# Designing a nanobody against archaeal translation initiation factor 1A

The surface this nanobody covered on archaeal translation initiation factor 1A had two parts. One was a loop in which two aromatic side chains alternated with two acidic ones. The other was a positively charged patch of arginines and lysines on strands and a helical stretch.

Target sequence: MLKRKVLSEEELKELVLPGEGQVLGVVVRMLGYDRLIVRCDDGKERLCRISGKLKRKVWIREGDVVLVSPWEFDSSRGDVVWRYTVNQVDWLKTNGYLKMNI

Starting nanobody: QVQLQESGGGLVQAGGSLRLSCTTSGFNSDIAFLSWFRQAPGEEREFVGAIDLRDGDTYYADSVKGRFTISRDNAKNTFYLQMNSLKTEDTAVYYCAAGESGSRRAEKYAYWGQGTQVTVSS

In silico complex, binder last:
Amino acid sequence: MLKRKVLSEEELKELVLPGEGQVLGVVVRMLGYDRLIVRCDDGKERLCRISGKLKRKVWIREGDVVLVSPWEFDSSRGDVVWRYTVNQVDWLKTNGYLKMNI
Amino acid sequence: QVQLQESGGGLVQAGGSLRLSCTTSGFNSDIAFLSWFRQAPGEEREFVGAIDLRDGDTYYADSVKGRFTISRDNAKNTFYLQMNSLKTEDTAVYYCAAGESGSRRAEKYAYWGQGTQVTVSS
Repeated sequence: MLKRKVLSEEELKELVLPGEGQVLGVVVRMLGYDRLIVRCDDGKERLCRISGKLKRKVWIREGDVVLVSPWEFDSSRGDVVWRYTVNQVDWLKTNGYLKMNI
Repeated sequence: QVQLQESGGGLVQAGGSLRLSCTTSGFNSDIAFLSWFRQAPGEEREFVGAIDLRDGDTYYADSVKGRFTISRDNAKNTFYLQMNSLKTEDTAVYYCAAGESGSRRAEKYAYWGQGTQVTVSS
């Protein structure tokens, strides 16, 4: 019997999927002062900053799965714009959005 | 209310210099970039350069790198575009714009000034 993790309707409303140019990643290292290193699904490691909106809502730590908006000026940099819950990460894996083995 | 206003445009000879100002007010804490764009007649708005408001790093289009410099005066809520070694192809209406993310694409910026004309004569 195949079982698939299904998000509730409320969890689906809160699920942020990658938009144009955005990429999922895992936080490898916190550098302090809202800076962090993220290993992204496109194969790049980026120096990122936590967006102001997100900083006011959640605490981010190593191992978290996050959504990165790379800077068009310098694609080795980016902004972290979302942090996923454990249930959301499981859903992303099951539905083919997250390619990295976490 | 977020407001931006450019000034300092005018007529200048090729090889000359001009300094534009962008006076800002009402910025919220989510605005992270101020950028300059320009638009020649019949063309789309073209990215000129940007400044990251959090650390002051600057970025430029290849066509202006080495000639144009963005700076800020925090005490006056004013940003500057110093344009040196001007060429006739720099003739355009220049705009400052503000947004939450850095981008070369004009549609990613939520707030815009009204523009200031720069004309470079040969």

Residues are numbered sequentially along each chain, not by an antibody scheme. All structures and outcomes here were computed, and none was measured.

In the starting model, the binder's Phe33, Phe47, Ala50, Tyr59 and Arg104 gathered around Phe73 in the target loop, with Phe33 and Tyr59 also touching target Trp71. Ser103, Arg104 and Arg105, in the third binding loop (CDR3), held target Glu72. Binder acids formed salt bridges to the target's basic patch: Asp30 to Arg56, Asp52 to Arg49, Asp55 and Asp57 to Arg77, and Glu100 to Lys53.

Each round mutated the best binder so far, called the reference, and was judged against it.

Round 1. Here's my read on arginine in place of Ala50: probably a large loss in predicted affinity. This CDR2 alanine had rested against target Phe73, and the variant could not be placed confidently on the target. A long, charged side chain likely fitted poorly so close to the ring. The starting design remained the reference.

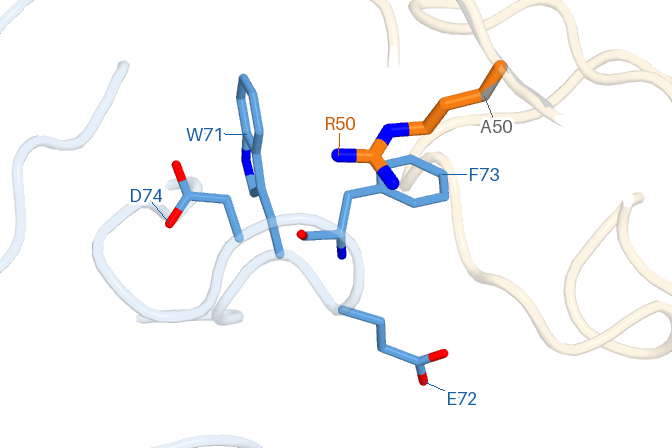
Arginine in place of Ala50, laid onto the reference pose near target Trp71, Glu72, Phe73 and Asp74, with the old side chain gray, the new one orange and target residues blue. Here and below, any dashes link polar atoms that lie close in one sampled model; the text counts only contacts that most of the models share.

Round 2. When it came to arginine in place of Gly102 and glycine in place of Ser103, predicted binding got much worse. In CDR3, Gly102 had only grazed target Glu72 and Phe73, while Ser103 hydrogen-bonded to Glu72. No reliable pose emerged. Added bulk or the missing serine hydroxyl could have been responsible.

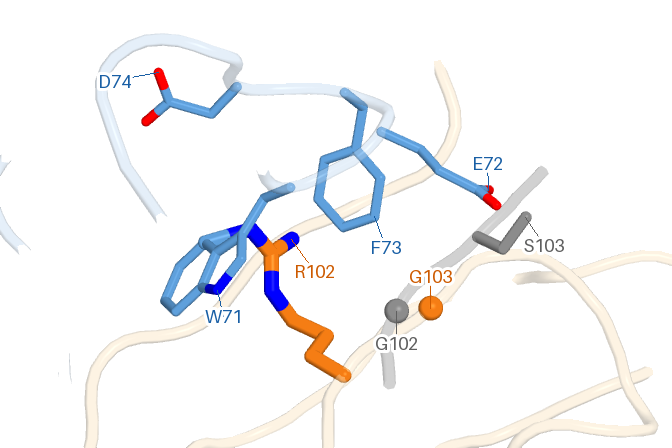
Arginine in place of Gly102 and glycine in place of Ser103, near target Trp71, Glu72, Phe73 and Asp74.

Round 3. With histidine in place of Gly102 and asparagine in place of Ser103, the nanobody was predicted to bind far more weakly. Its placement was again uncertain. Asparagine can form hydrogen bonds, but perhaps it could not match serine's approach to target Glu72, or the histidine crowded the loop.

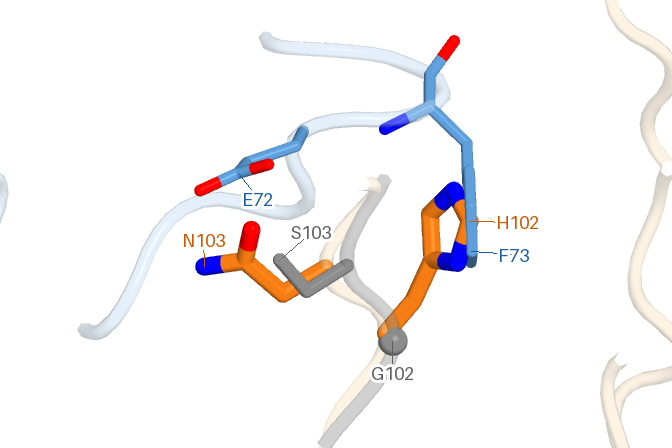
Histidine in place of Gly102 and asparagine in place of Ser103, laid onto the reference pose beside target Glu72 and Phe73.

Round 4. My read on serine in place of Asp30 and glutamate in place of Arg54: probably no real difference in predicted affinity. Arg54 in CDR2 had pressed against the similarly charged target Arg49, whereas glutamate formed salt bridges with target Arg49 and Lys55. In CDR1, however, Asp30's salt bridge and Ser29's hydrogen bond to target Arg56 both disappeared. The effects may have cancelled, and the pair was not kept.

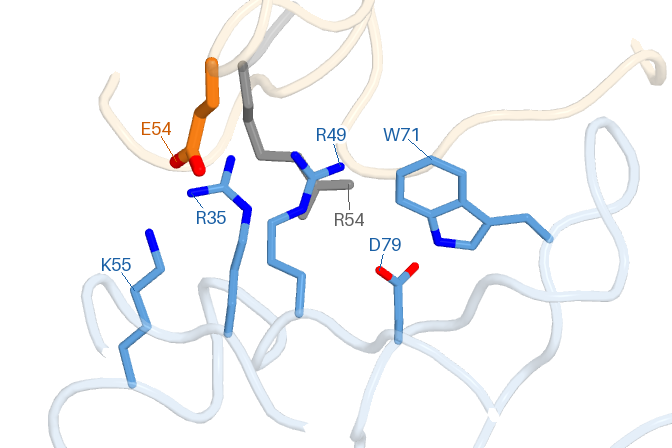
Glutamate in place of Arg54, with target residues including Arg35, Arg49 and Lys55.

Round 5. As for asparagine in place of Ser101, modelled binding got worse. This CDR3 serine had only brushed target Asp79, and the variant had no dependable pose, so the contacts did not explain the loss.

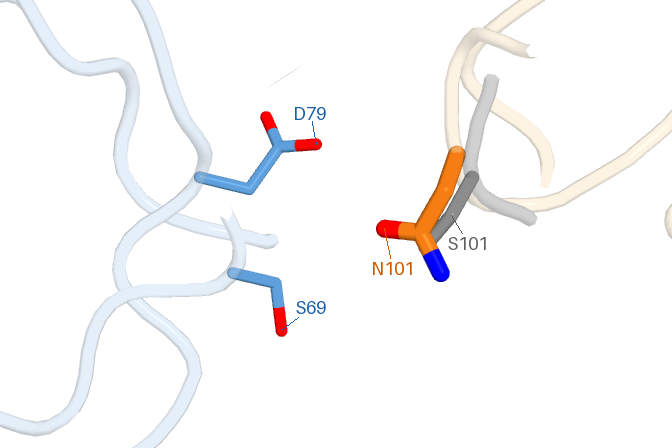
Asparagine in place of Ser101, near target Ser69 and Asp79.

Round 6. Following a switch to lysine in place of Ala50 and threonine in place of Ser103, computed binding was far weaker. The original residues had met target Phe73 and Glu72, respectively, and their replacements could not be located with confidence. A long, positive side chain beside Phe73 was again a suspect, although threonine's extra methyl group may also have interfered.

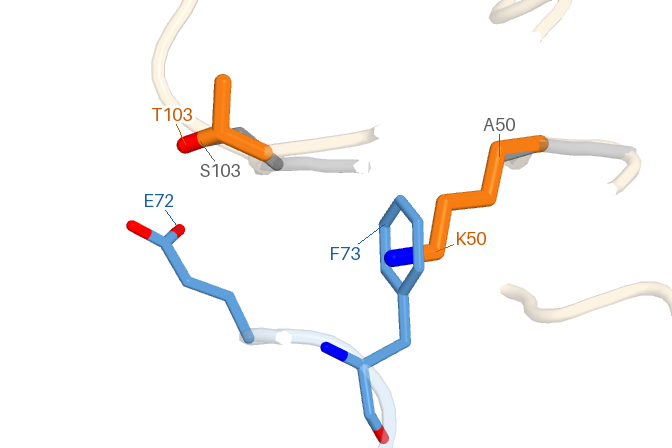
Lysine in place of Ala50 and threonine in place of Ser103, laid onto the reference pose by target Glu72 and Phe73.

Round 7. Here's my read on alanine in place of Glu100 and proline in place of Gly102: probably a loss in predicted affinity. Alanine removed the acid that had paired with target Lys53, while proline restricted the backbone close to the target loop. Either could have hurt, and the pose was too uncertain to say more.

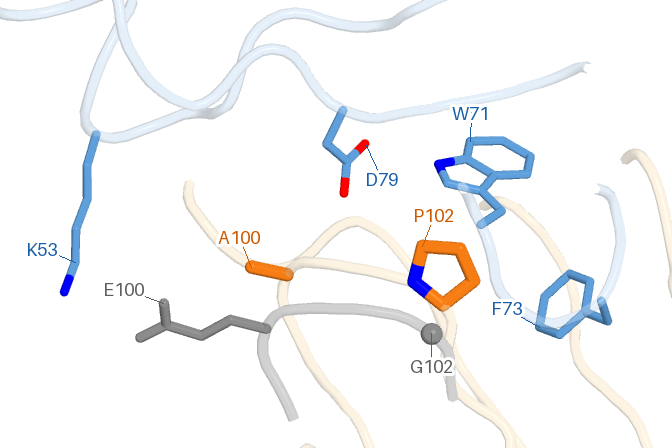
Alanine in place of Glu100 and proline in place of Gly102, with target Lys53, Trp71, Phe73 and Asp79.

Round 8. When it came to isoleucine in place of Ser35, predicted binding got better. Neither residue made steady contact with the target from this spot at the end of CDR1. Elsewhere, though, Gly102 gained a backbone-to-backbone hydrogen bond with target Glu72, and Arg104 settled against the same glutamate. Isoleucine may have improved packing within the nanobody and so helped position CDR3. This variant became the reference.

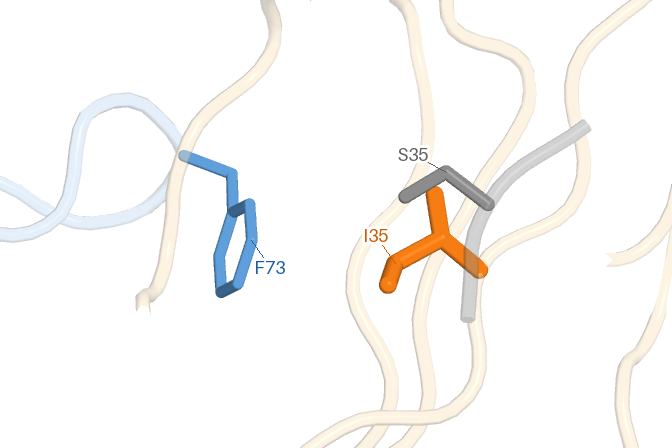
Isoleucine in place of Ser35, shown with target Phe73.

Round 9. With arginine in place of Tyr59, the nanobody was expected to bind much more weakly. In the reference, this CDR2 tyrosine lay against target Trp71, Phe73 and Asp74, and without it no convincing pose was found. A flexible, charged chain was probably a poor substitute for a flat ring among aromatic neighbours.

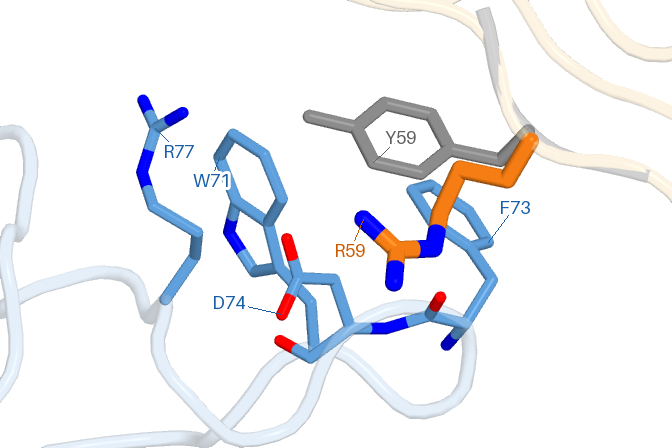
Arginine in place of Tyr59, laid onto the reference pose near target Trp71, Phe73, Asp74 and Arg77.

Round 10. My read on glutamate in place of Arg54 and leucine in place of Arg104: probably a gain in predicted affinity. Glu54 only skimmed target Arg49, but it removed a positive charge from beside that arginine. Leu104 preserved the backbone hydrogen bond to target Glu72 and the packing against Glu72 and Phe73. Less repulsion, a more hydrophobic partner for the ring, or both could explain the gain. Both mutations were carried forward.

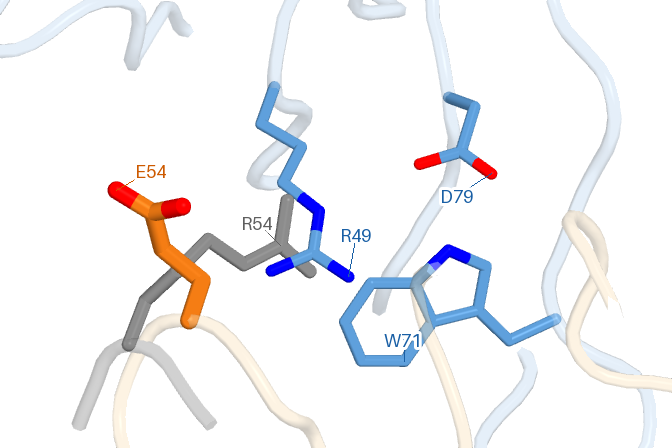
Glutamate in place of Arg54, with target Arg49, Trp71 and Asp79.

Round 11. As for glutamate in place of Asp57, modelled binding stayed about where it was. By now this CDR2 aspartate made only glancing contact with target Arg77, and the longer glutamate found no steady partner. Little seemed to depend on that contact, and Asp57 stayed.

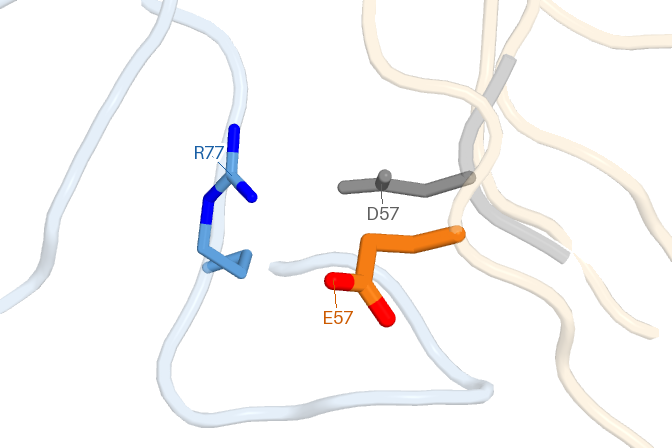
Glutamate in place of Asp57, shown with target Arg77.

Round 12. Following a change to lysine in place of Ala32 and isoleucine in place of Leu104, the nanobody was predicted to bind more strongly. Ala32 in CDR1 had hardly reached target Arg49, whereas lysine lay against it, despite the nearby positive charge of target Lys55. Ile104 kept leucine's contacts. Glu54 also came to rest on target Arg49, and Glu100 gained a hydrogen bond to the backbone of target Gly52. A closer fit may have outweighed the repulsion, though neither mutation could be credited alone. Both entered the reference.

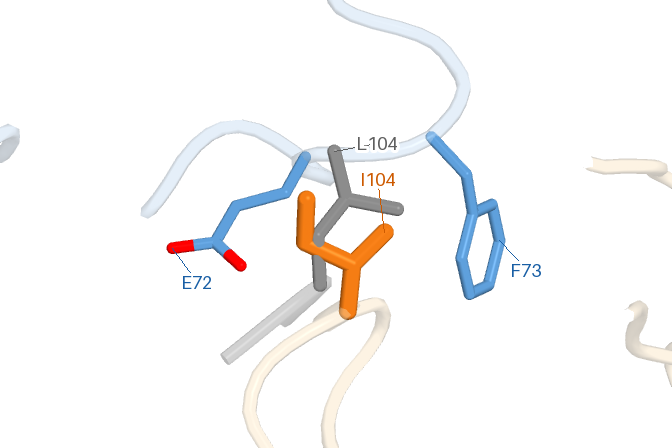
Isoleucine in place of Leu104, beside target Glu72 and Phe73.

Round 13. Here's my read on tyrosine in place of Arg105: probably no real change in computed affinity. Tyrosine gave up this CDR3 position's salt bridge to target Glu72 but still leaned on that residue, suggesting that the charge was dispensable if packing remained. The reference kept its arginine.

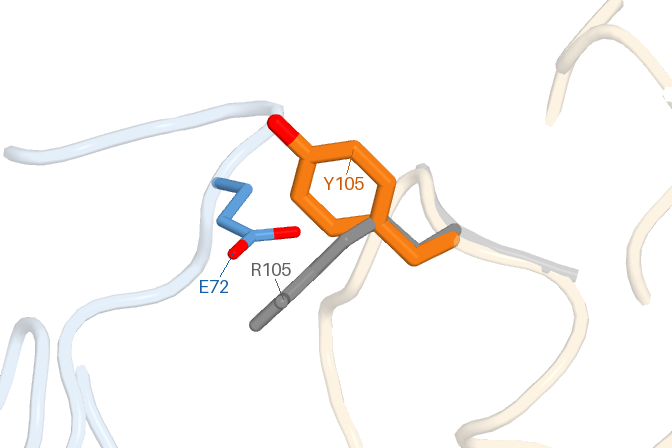
Tyrosine in place of Arg105, beside target Glu72.

Round 14. When it came to methionine in place of Gly102 and threonine in place of Ile104, predicted binding got far worse. Both original residues had made backbone hydrogen bonds to target Glu72, and Ile104 also packed against Glu72 and Phe73. With no trustworthy pose, extra bulk at 102 and reduced hydrophobic surface at 104 remained possible causes.

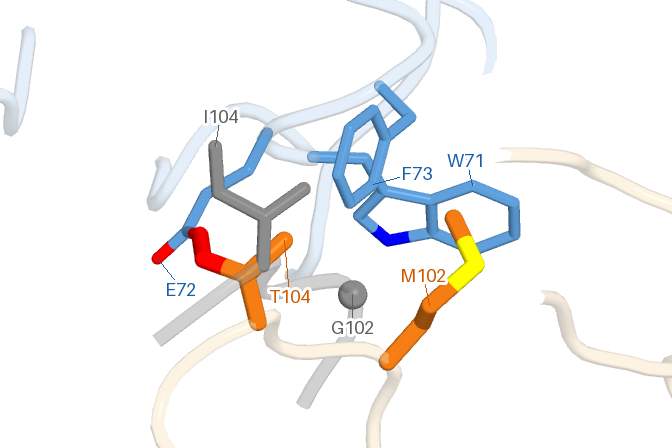
Methionine in place of Gly102 and threonine in place of Ile104, near target Trp71, Glu72 and Phe73.

Round 15. With glutamine in place of Phe33 and arginine in place of Gly102, modelled binding was much weaker. Phe33 in CDR1 had nestled against target Trp71 and Phe73, while glutamine scarcely reached Phe73. Arg102 kept the backbone bond to target Glu72, touched both rings and formed a salt bridge with target Asp79, but sat near the positive Arg49. The binder's Asp55 and Tyr59 gained polar contacts, while Asp30, Lys32 and Glu100 lost their holds on target Arg56, Arg49 and Gly52. The new contacts apparently could not offset these losses, the missing ring and the repulsion.

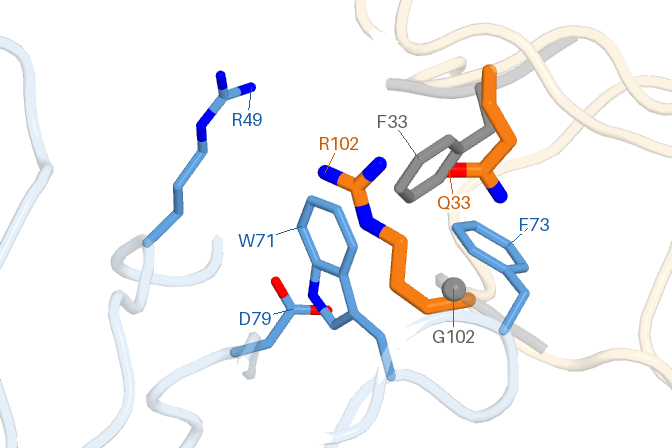
Glutamine in place of Phe33 and arginine in place of Gly102, with target Arg49, Trp71, Phe73 and Asp79.

Round 16. My read on proline in place of Asp55 and leucine in place of Tyr109: probably a drop in predicted affinity. Asp55 in CDR2 had formed a salt bridge with target Arg35, and Tyr109 in CDR3 had lightly touched target Phe73. Neither replacement made lasting contact. Glu54 also traded its packing and salt bridge with target Arg49 for a backbone hydrogen bond. A looser grip on the two arginines may have outweighed new links from CDR3 to target Lys53 and Asp79.

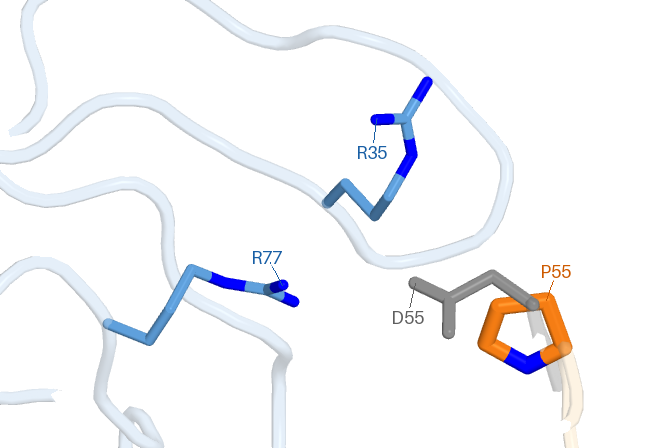
Proline in place of Asp55, near target Arg35 and Arg77.

Round 17. As for arginine in place of Tyr59, now on the updated reference, predicted binding got worse. Arginine touched target Phe73 and Asp74, as tyrosine had, and added a salt bridge to Asp74, so the contacts alone did not explain the loss. Together with the larger drop in round 9, this suggested a preference for the aromatic ring. Tyr59 stayed.

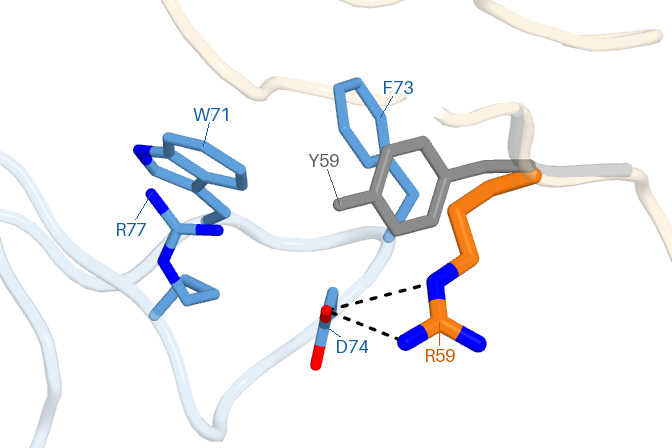
Arginine in place of Tyr59, with target Trp71, Phe73, Asp74 and Arg77.

The best design overall came from round 12. It carried lysine in place of Ala32, isoleucine in place of Ser35, glutamate in place of Arg54 and isoleucine in place of Arg104. Its predicted binding was far better than the starting design's, and its interface was modelled with moderate confidence.

Final nanobody: QVQLQESGGGLVQAGGSLRLSCTTSGFNSDIKFLIWFRQAPGEEREFVGAIDLEDGDTYYADSVKGRFTISRDNAKNTFYLQMNSLKTEDTAVYYCAAGESGSIRAEKYAYWGQGTQVTVSS

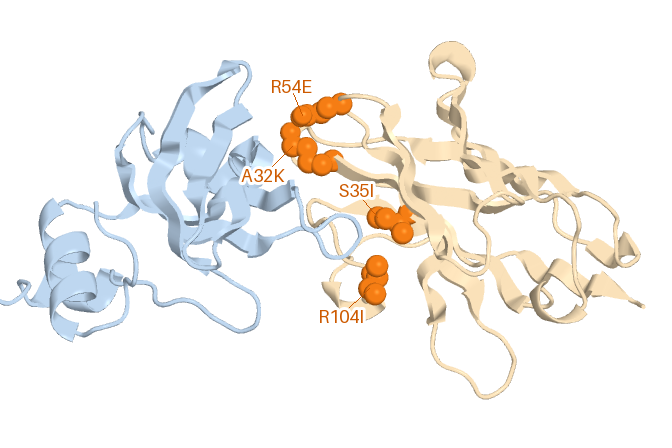
The whole final complex, with the target pale blue, the binder pale orange and side chains that differ from the start as orange spheres.

Against this target, the predictions favored a largely hydrophobic cradle for Phe73. The binder supplied it through aromatic rings at 33, 47 and 59, a small alanine at 50, and leucine or isoleucine at 104. Target Glu72 was held by Ser103 and the backbones of binder residues 102 and 104, with isoleucine at 35 apparently helping indirectly. Binder position 105 accepted arginine or tyrosine, and 57 accepted either acid.

For the target's basic patch, the favored design mostly offered acids: Asp30 for Arg56, Asp52 and Glu54 for Arg49, and Asp55 for Arg35. The binder's Lys32 added packing there, and its Glu100 bonded to the target backbone.

The predictions argued against long, positive side chains at binder position 50 and against arginine at 59. Every variant that replaced Phe33, Gly102 or Ser103 also fared worse, although those mutations always came paired with another. An extra salt bridge was no guarantee of better predicted binding, particularly when an aromatic ring was given up along the way.